The target is a carbohydrate kinase PfkB domain-containing protein from Bacteroidales.

Target sequence: MRRIYTLGETVLDIIFRDNLPVAANPGGSMLNASVTLGRLGAPVYFISEFGNDQVGNMSNKFLCSNGVNTDFCHRYDNGKSAIALAFLDEHQNASYSFYKLYPEKRLNIDIPLITKDDMLMFGSYYGISAEIRDTVLKLLNLAKNQDH

Starting nanobody, numbered sequentially along the chain: EVQLVESGGGLVQPGGSLRLSCAASGRAFSRLSVAWFRQAPGQEREFVAGIYWPRGVKLYADSVRGRFTNSRDNSKNTLYLQMNSLRAEDTAVYYCAASSINSLREVLDLDEYDYWGQGTLVTVSS

Predicted starting complex, target first:
């Protein structure tokens, strides 16, 4: 059965109301697509990055519990997992902050061998960013070489 | 498929108010995140206000916080932007956008939006 590779950013969204947390969920378009595929029983492998910290552990557990393979998620020690905080007022208006502390070397993983029967999905800004671009280009070149 | 049409732009004096509307077609509009972006002459398109589905979280650029109010009426498939205390710097073409958005950060990112309107011009001048 072919593998489905997804590539995307992982950011933990934490939502507060009256200065109390009301929700905390890992987010990202390809993370959400991966979870959907995993719940359907597809062999999905998510390519992402998050810290070797409690936030990253939460994101990893969430992915795995939904049938997503995380072997290609870079767990970095020299950074912190990305977080988005939103503080809501009574009208759902948010004061928000984004916290990111990525390591200097991004997506430091063993690049998977993508065969002609496999799929690669990405479409977020993350996959085109300068910091990730070389890894994405390497993945695309491997997929192209497998195309008959 | 979603089609978006903005209306309500016009000429207004500094300190005045306008209400923009974005009429949507398509059955999935109620399940999309939506946003307003604006583009002043010679500037890049910038985020103004957004509503994150499914939680209904409203986000605002710092430059408009407290002056603009974003809202949606799913029964009418319409997004509204109430703009109060308008300033000359608010002069721009305002665009409505919609997409499946899956994080708070993505709401701010113009590259994450699949559906765009044609824009409506707001001019703030004495």
């Amino acid at each position: 059965m072919r593998r489905i590779y997804t590539l995307g950013e992982t950011v933990l969204d934490i939502i507060f109301r009256d200065n109390l947390p009301v929700a905390a969920n890992p987010g990202g378009s390809m993370l959400n697509a991966s979870v959907t595929l995993g719940r359907l029983g597809a062999p999905v492998y998510f390519i992402s990055e998050f810290g070797n910290d409690q936030v990253g552990n939460m994101s990893n557990k969430f992915l795995c519990s939904n049938g997503v393979n995380t072997d290609f998620c870079h767990r970095y020690d020299n950074g912190k997992s990305a977080i988005a905080l939103a503080f809501l007022d009574e009208h759902q208006n948010a004061s928000y902050s984004f916290y990111k502390l990525y390591p200097e070397k991004r997506l430091n993983i063993d690049i998977p061998l993508i065969t002609k029967d496999d799929m690669l999905m990405f479409g977020s800004y993350y996959g085109i960013s300068a910091e990730i671009r070389d890894t994405v280009l390497k993945l695309l070149n491997l997929a192209k070489n497998q195309d008959h | 498929e979603v089609q978006l049409v903005e209306s309500g732009g016009g000429l207004v004096q500094p300190g005045g108010s306008l209400r923009l509307s974005c009429a949507a077609s398509g059955r999935a509009f109620s399940r999309l995140s939506v946003a307003w972006f604006r583009q002043a002459p010679g500037q890049e398109r910038e985020f103004v206000a957004g509503i994150y589905w499914p939680r209904g979280v409203k986000l605002y650029a710092d430059s408009v916080r407290g002056r603009f109010t974003n809202s949606r009426d799913n029964s009418k498939n319409t997004l509204y932007l109430q703009m109060n205390s308008l300033r000359a710097e608010d002069t721009a073409v305002y665009y409505c956008a919609a997409s499946s958005i899956n994080s708070l950060r993505e709401v701010l990112d113009l590259d994450e939006y699949d559906y765009w309107g044609q824009g409506t011009l707001v001019t703030v001048s004495s």

Every structure and every effect on binding described here is predicted by computation rather than measured.

The first round makes Y52→N + E106→D in the binder. Y52, in CDR2, only grazes target D13, while E106, in CDR3, hydrogen-bonds to target S29 and its backbone. Predicted affinity increases. N52 has no lasting contact, but D106 keeps the backbone bond and rests against target G28. Binder L104 gains contact with target F98, although binder R105 loses its salt bridge to target E9. A shorter acid may fit this site more snugly, but the two mutations cannot be credited separately. Both are carried forward.

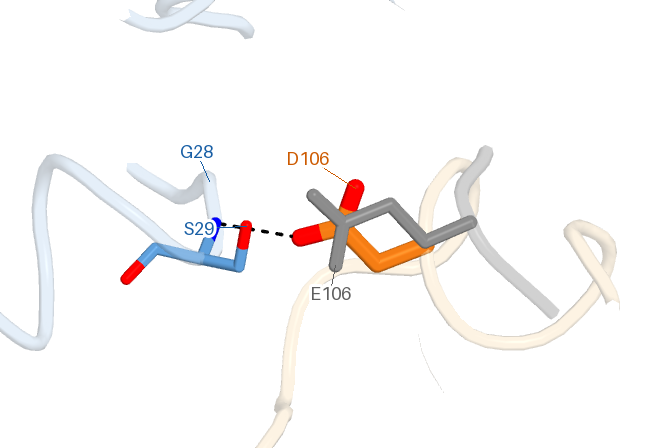
E106→D beside target G28 and S29, with the old side chain in gray, the new one in orange and target residues in blue. Here and below, any dashes link polar atoms that lie close in one sampled model; a bond that most other predictions lack is treated as absent in the text.

Next comes S103→R, at a CDR3 serine that lies against target G27. Computed binding goes down. The arginine contacts target N32 instead, and the binder shifts, losing some CDR2 contacts with target A23 and Q92 while gaining others. A site so close to the target's backbone probably has little room for a long side chain, and the serine stays.

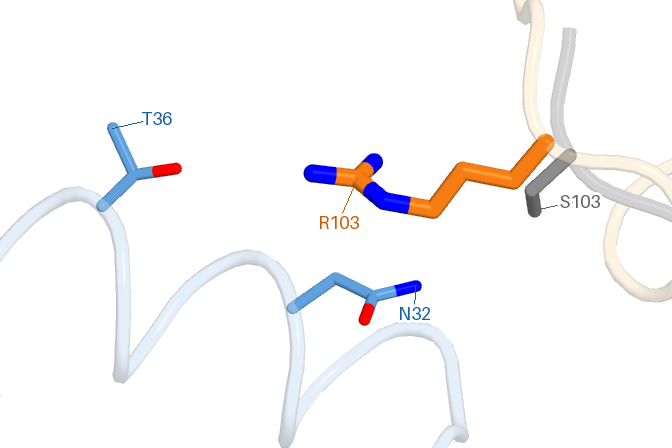
S103→R in the superimposed designs, with target N32 and T36.

L59→I alters a CDR2 leucine that sits against the ring of target Y96. The variant is a far poorer predicted binder, with no reliable docked arrangement. Both residues are hydrophobic and equal in size, so shape is the likely issue: isoleucine branches nearer the backbone and may not meet the ring in the same way.

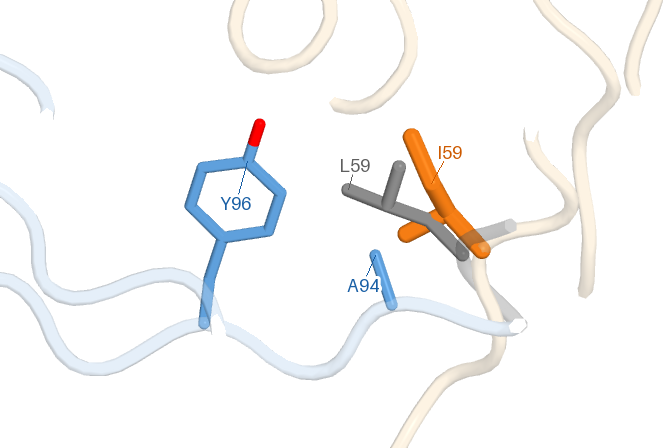
L59→I with target A94 and Y96.

Also in CDR2, V57→A shortens a side chain that touches target L88. Predicted affinity decreases sharply, and the binder can no longer be placed with confidence. Alanine presumably leaves this hydrophobic spot underfilled.

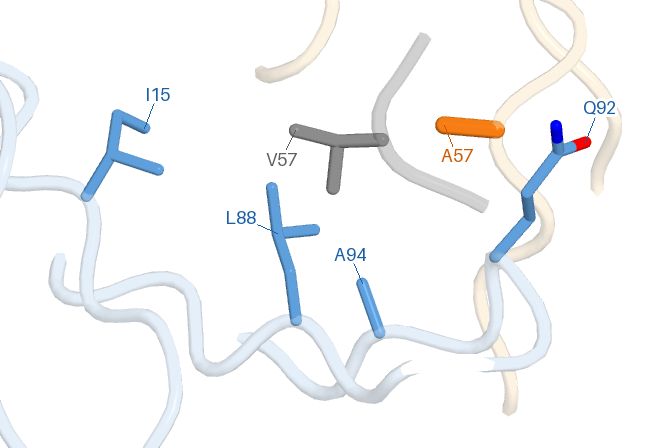
V57→A among target I15, L88, Q92 and A94.

The fifth round combines K58→Q + L104→M. In CDR2, K58 pairs its backbone with those of target Q92 and A94 and lies along Q92 and N93. In CDR3, L104 bonds to target D13 through its backbone and contacts D13, A84 and F98. The predicted effect is strongly negative, and no dependable complex emerges. Glutamine removes a charge and methionine replaces a branched side chain with a flexible one, either of which could be responsible.

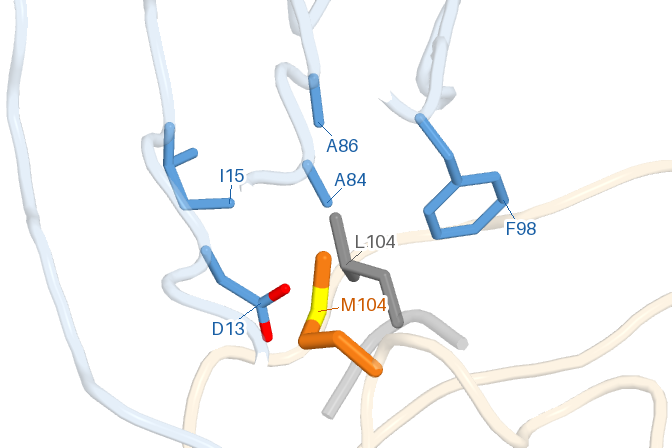
L104→M superimposed on the earlier design, near target D13, I15, A84, A86 and F98.

V57→E + R105→N again changes both loops. V57 touches target L88, while R105 contacts target F98 and Y125, hydrogen-bonds to the latter and sits near the like charge of target K100. Computed binding goes down steeply, leaving the pose uncertain. An acid is probably a poor neighbor for a leucine, and asparagine offers little nonpolar surface to F98, but their effects are not separated.

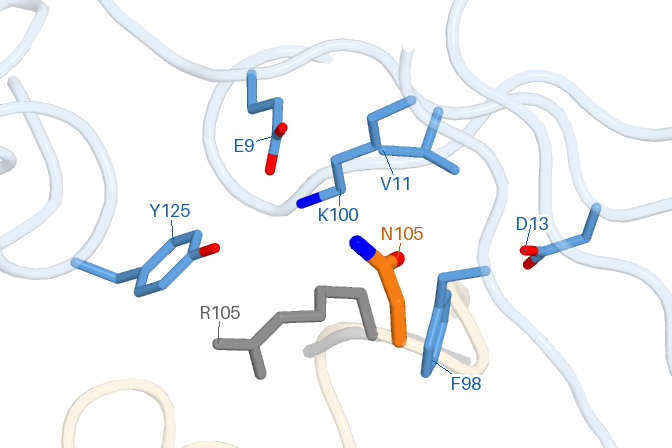
R105→N superimposed on the earlier design, near target E9, V11, F98, K100 and Y125.

R55→F replaces a CDR2 arginine that contacts target A23, hydrogen-bonds to target N25 and holds target Q92 through its backbone. The mutation is predicted to diminish binding greatly. Phenylalanine keeps the backbone bond and lies against target I15 and A23, but it cannot bond to N25, and binder L104 loses contact with target F98. The added hydrophobic contact apparently does not make up for these losses.

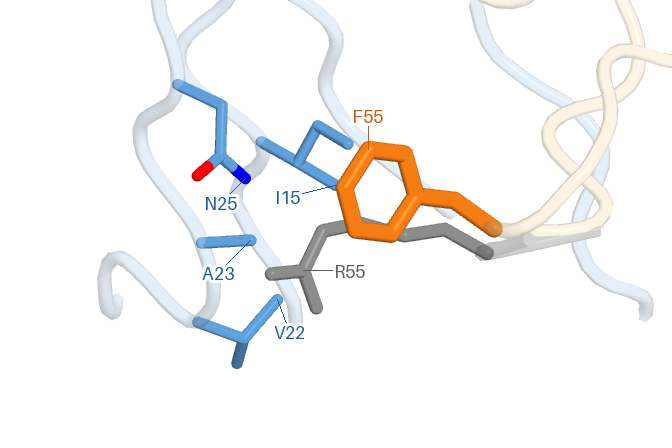
R55→F with target I15, V22, A23 and N25.

The eighth round tries I101→R + R105→K in CDR3, where I101 merely brushes target S29 and R105 lies against target F98 and Y125. Predicted affinity decreases by a wide margin. Yet the new contacts look reasonable: R101 meets S29, and K105 touches target V11 and F98 and forms a salt bridge with target E9. The bond to Y125 disappears, as do contacts made by binder R55, G56 and L104. These changes do not clearly explain so large a drop, but a new salt bridge is evidently no guarantee of improvement.

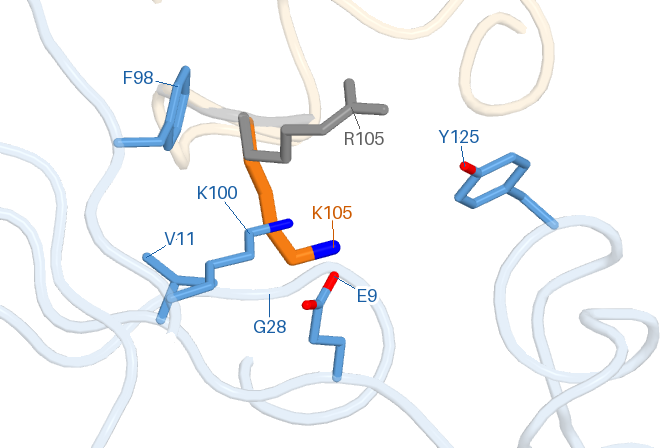
R105→K with target E9, V11, F98, K100 and Y125.

R55→F + V57→I changes the arginine that bonds to target N25 together with the valine beside target L88. The predicted effect is heavily negative, with no trustworthy pose. Since R55→F was already costly alone, it may account for much of the loss, and the round says little about isoleucine at 57.

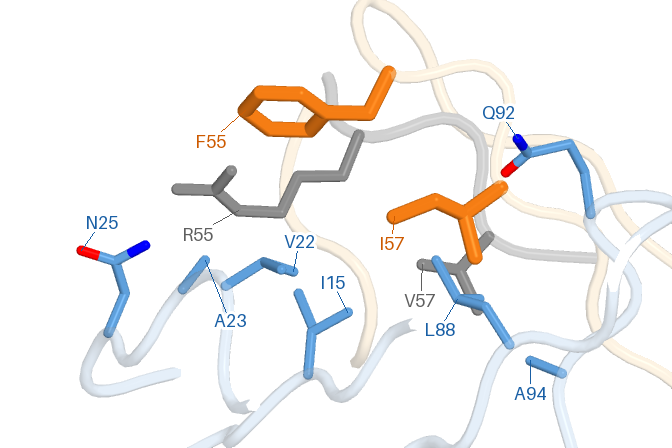
R55→F + V57→I near target I15, A23, N25, L88 and Q92.

In K58→R + S103→K, the original residues lie along target Q92 and N93 and against target G27, respectively. This design is a poorer predicted binder. R58 preserves the backbone pairing and adds hydrogen bonds to target N93 and the backbone of H91, while K103 bonds to target N32. However, the binder shifts and its Y60 loses a bond to N93. The resemblance to S103→R suggests that a long residue at 103 is again the difficulty, though R58 may contribute.

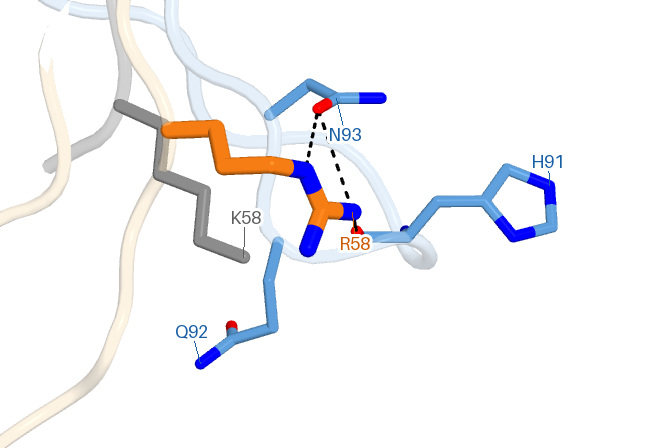
K58→R with target H91, Q92 and N93.

N102→R + R105→Y follows in CDR3. N102 hydrogen-bonds to target N32, and R105 contacts target F98 and Y125. Computed binding goes down markedly, and no convincing placement is found. Arginine may be too long to reproduce the asparagine's bond, or the rigid tyrosine ring may fit badly beside F98.

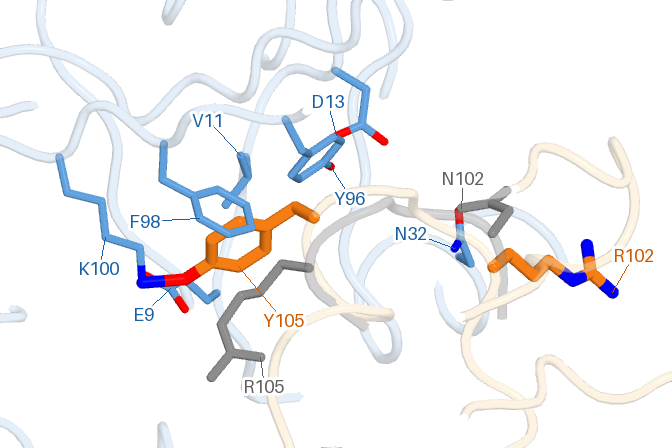
N102→R + R105→Y near target V11, N32, Y96, F98 and K100.

K58→N stands alone, at the residue whose backbone pairs with target Q92 and A94. It is predicted to diminish binding severely, and the docking becomes unreliable. Asparagine could in principle make the same backbone bonds, so the side chain seems to matter too. It lacks the length and charge of lysine and is less inclined to an extended, strand-like conformation.

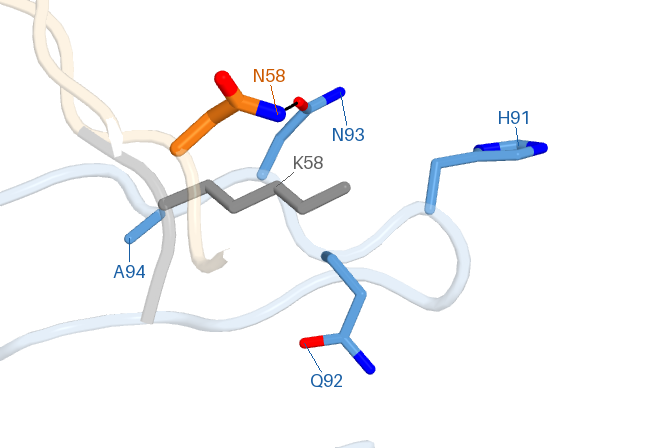
K58→N with target H91, Q92, N93 and A94.

D111→F changes a CDR3 aspartate that makes only marginal contact with target S124. Predicted affinity increases. The new ring rests on target Y125, and neighboring binder E112 now meets S124, although binder G56 loses its backbone bond to target Q92. The gain probably comes from turning an underused charged position into an aromatic contact. F111 joins N52 and D106 in the best design so far.

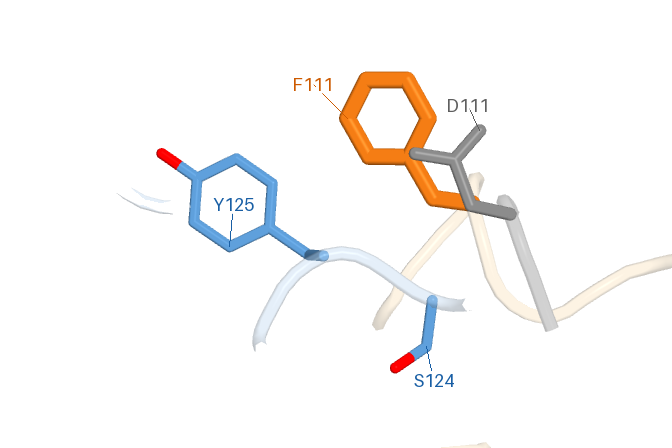
D111→F with target S124 and Y125.

On that background comes V57→I + R105→I. V57 touches target L88, and R105 lies against target F98, still close to the positive charge of target K100. The pair is predicted to boost binding. I57 reaches target I15 as well as L88, and I105 contacts target V11 and F98, while binder L104 gives up its contact with target A84. Fuller hydrophobic packing and relief of charge repulsion are both plausible reasons, and neither mutation is isolated. Both are kept, and the result supports the idea that R55→F was the main liability in the earlier pairing with V57→I.

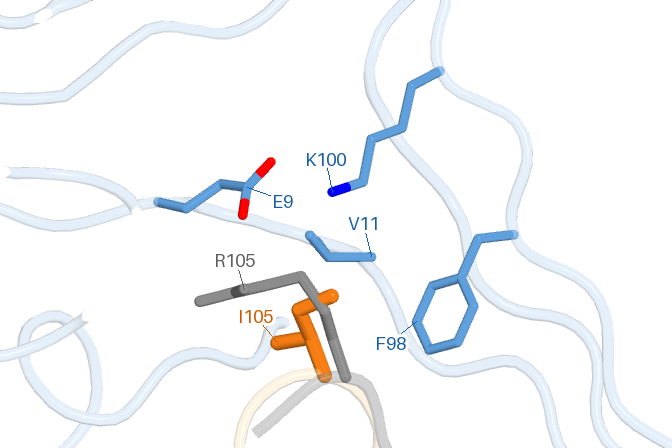
R105→I with target E9, V11, F98 and K100.

D106→P replaces the aspartate that lies against target G28 and S29 and bonds to the S29 backbone. The variant is a much poorer predicted binder. The pose shifts, with the backbone of P106 bonding to target Y96, while binder Y60 loses its bond to Y96 and binder N102 its bond to target N32. Proline cannot supply the acid's hydrogen bond, and its rigid ring probably reshapes the loop.

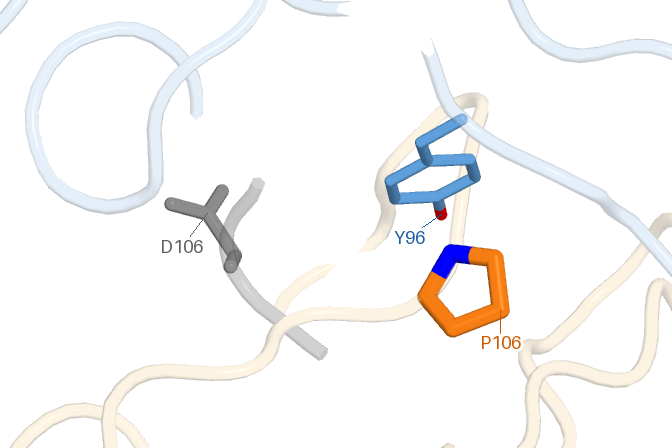
D106→P in the superimposed designs, with target Y96.

L108→M + D109→Y alters adjacent CDR3 residues. L108 sits against target Y96 and F98, and D109 contacts target Y125 and hydrogen-bonds to its backbone. Computed binding goes down a long way, with no well-defined complex. Methionine may fit the aromatic rings less well, or tyrosine may sacrifice the backbone bond and crowd a site already occupied by binder F111.

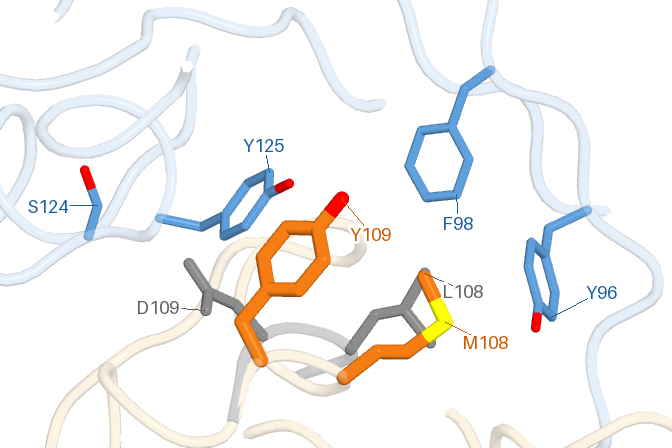
L108→M + D109→Y with target Y96, F98, S124 and Y125.

I57→P + S103→G changes the isoleucine touching target I15 and L88 and the serine that lies on target G27 and bonds to the backbone of G28. The predicted effect is strongly negative, and the binder has no credible pose. Proline could distort CDR2 just beside its backbone pairing, while glycine removes the serine's hydroxyl and may loosen CDR3. Neither is kept.

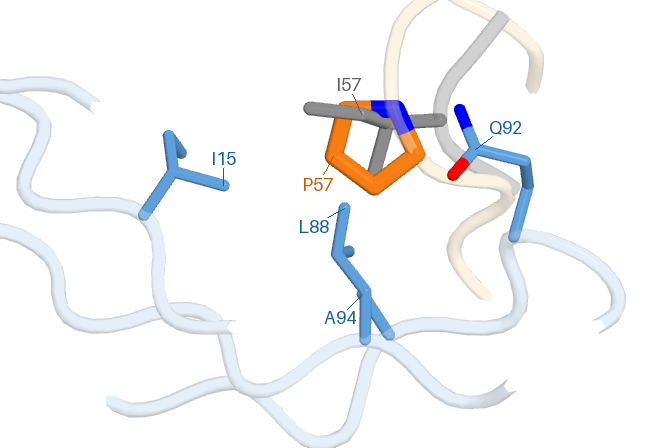
I57→P superimposed on the earlier design, near target I15, L88, Q92 and A94.

The best design overall carries Y52→N + V57→I + R105→I + E106→D + D111→F. It is a far better predicted binder than the starting nanobody, and its interface is modelled with confidence.

Final sequence: EVQLVESGGGLVQPGGSLRLSCAASGRAFSRLSVAWFRQAPGQEREFVAGINWPRGIKLYADSVRGRFTNSRDNSKNTLYLQMNSLRAEDTAVYYCAASSINSLIDVLDLFEYDYWGQGTLVTVSS

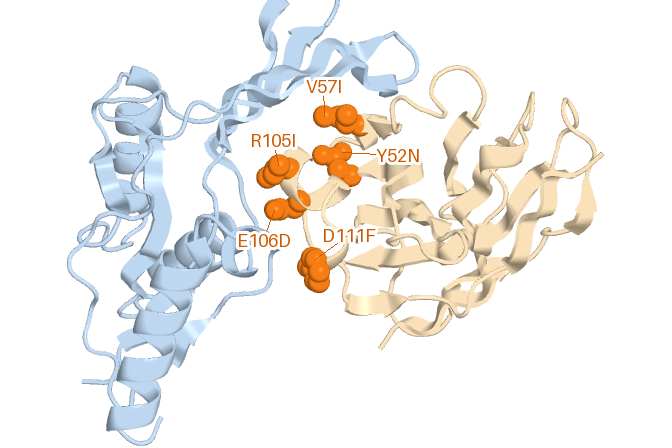
The final complex, with the target in pale blue, the binder in pale orange and side chains that differ from the start as orange spheres.

Taken together, the predictions favor a binder that pairs its CDR2 backbone with the target strand at Q92 to A94, keeping R55, K58, L59 and framework Y60. They favor branched hydrophobic side chains on the target's nonpolar surface: I57 against I15 and L88, I105 against V11 and F98, and L108 against Y96 and F98. An aromatic residue at binder position 111 suits target Y125 and I128. Around target G27 to N32, the preferred binder residues are short and polar, namely N102, S103 and D106, while binder L104 holds target D13 through its backbone and binder D109 bonds to the backbone of target Y125.

The predictions disfavor phenylalanine at binder position 55, alanine at 57, asparagine at 58, isoleucine at 59, long basic residues at 103 and proline at 106. Charge or proline at 57 is also suspect, although each was tried only alongside another mutation. They lean toward adding well-fitted hydrophobic contact while leaving the existing backbone pairing and short polar contacts in place.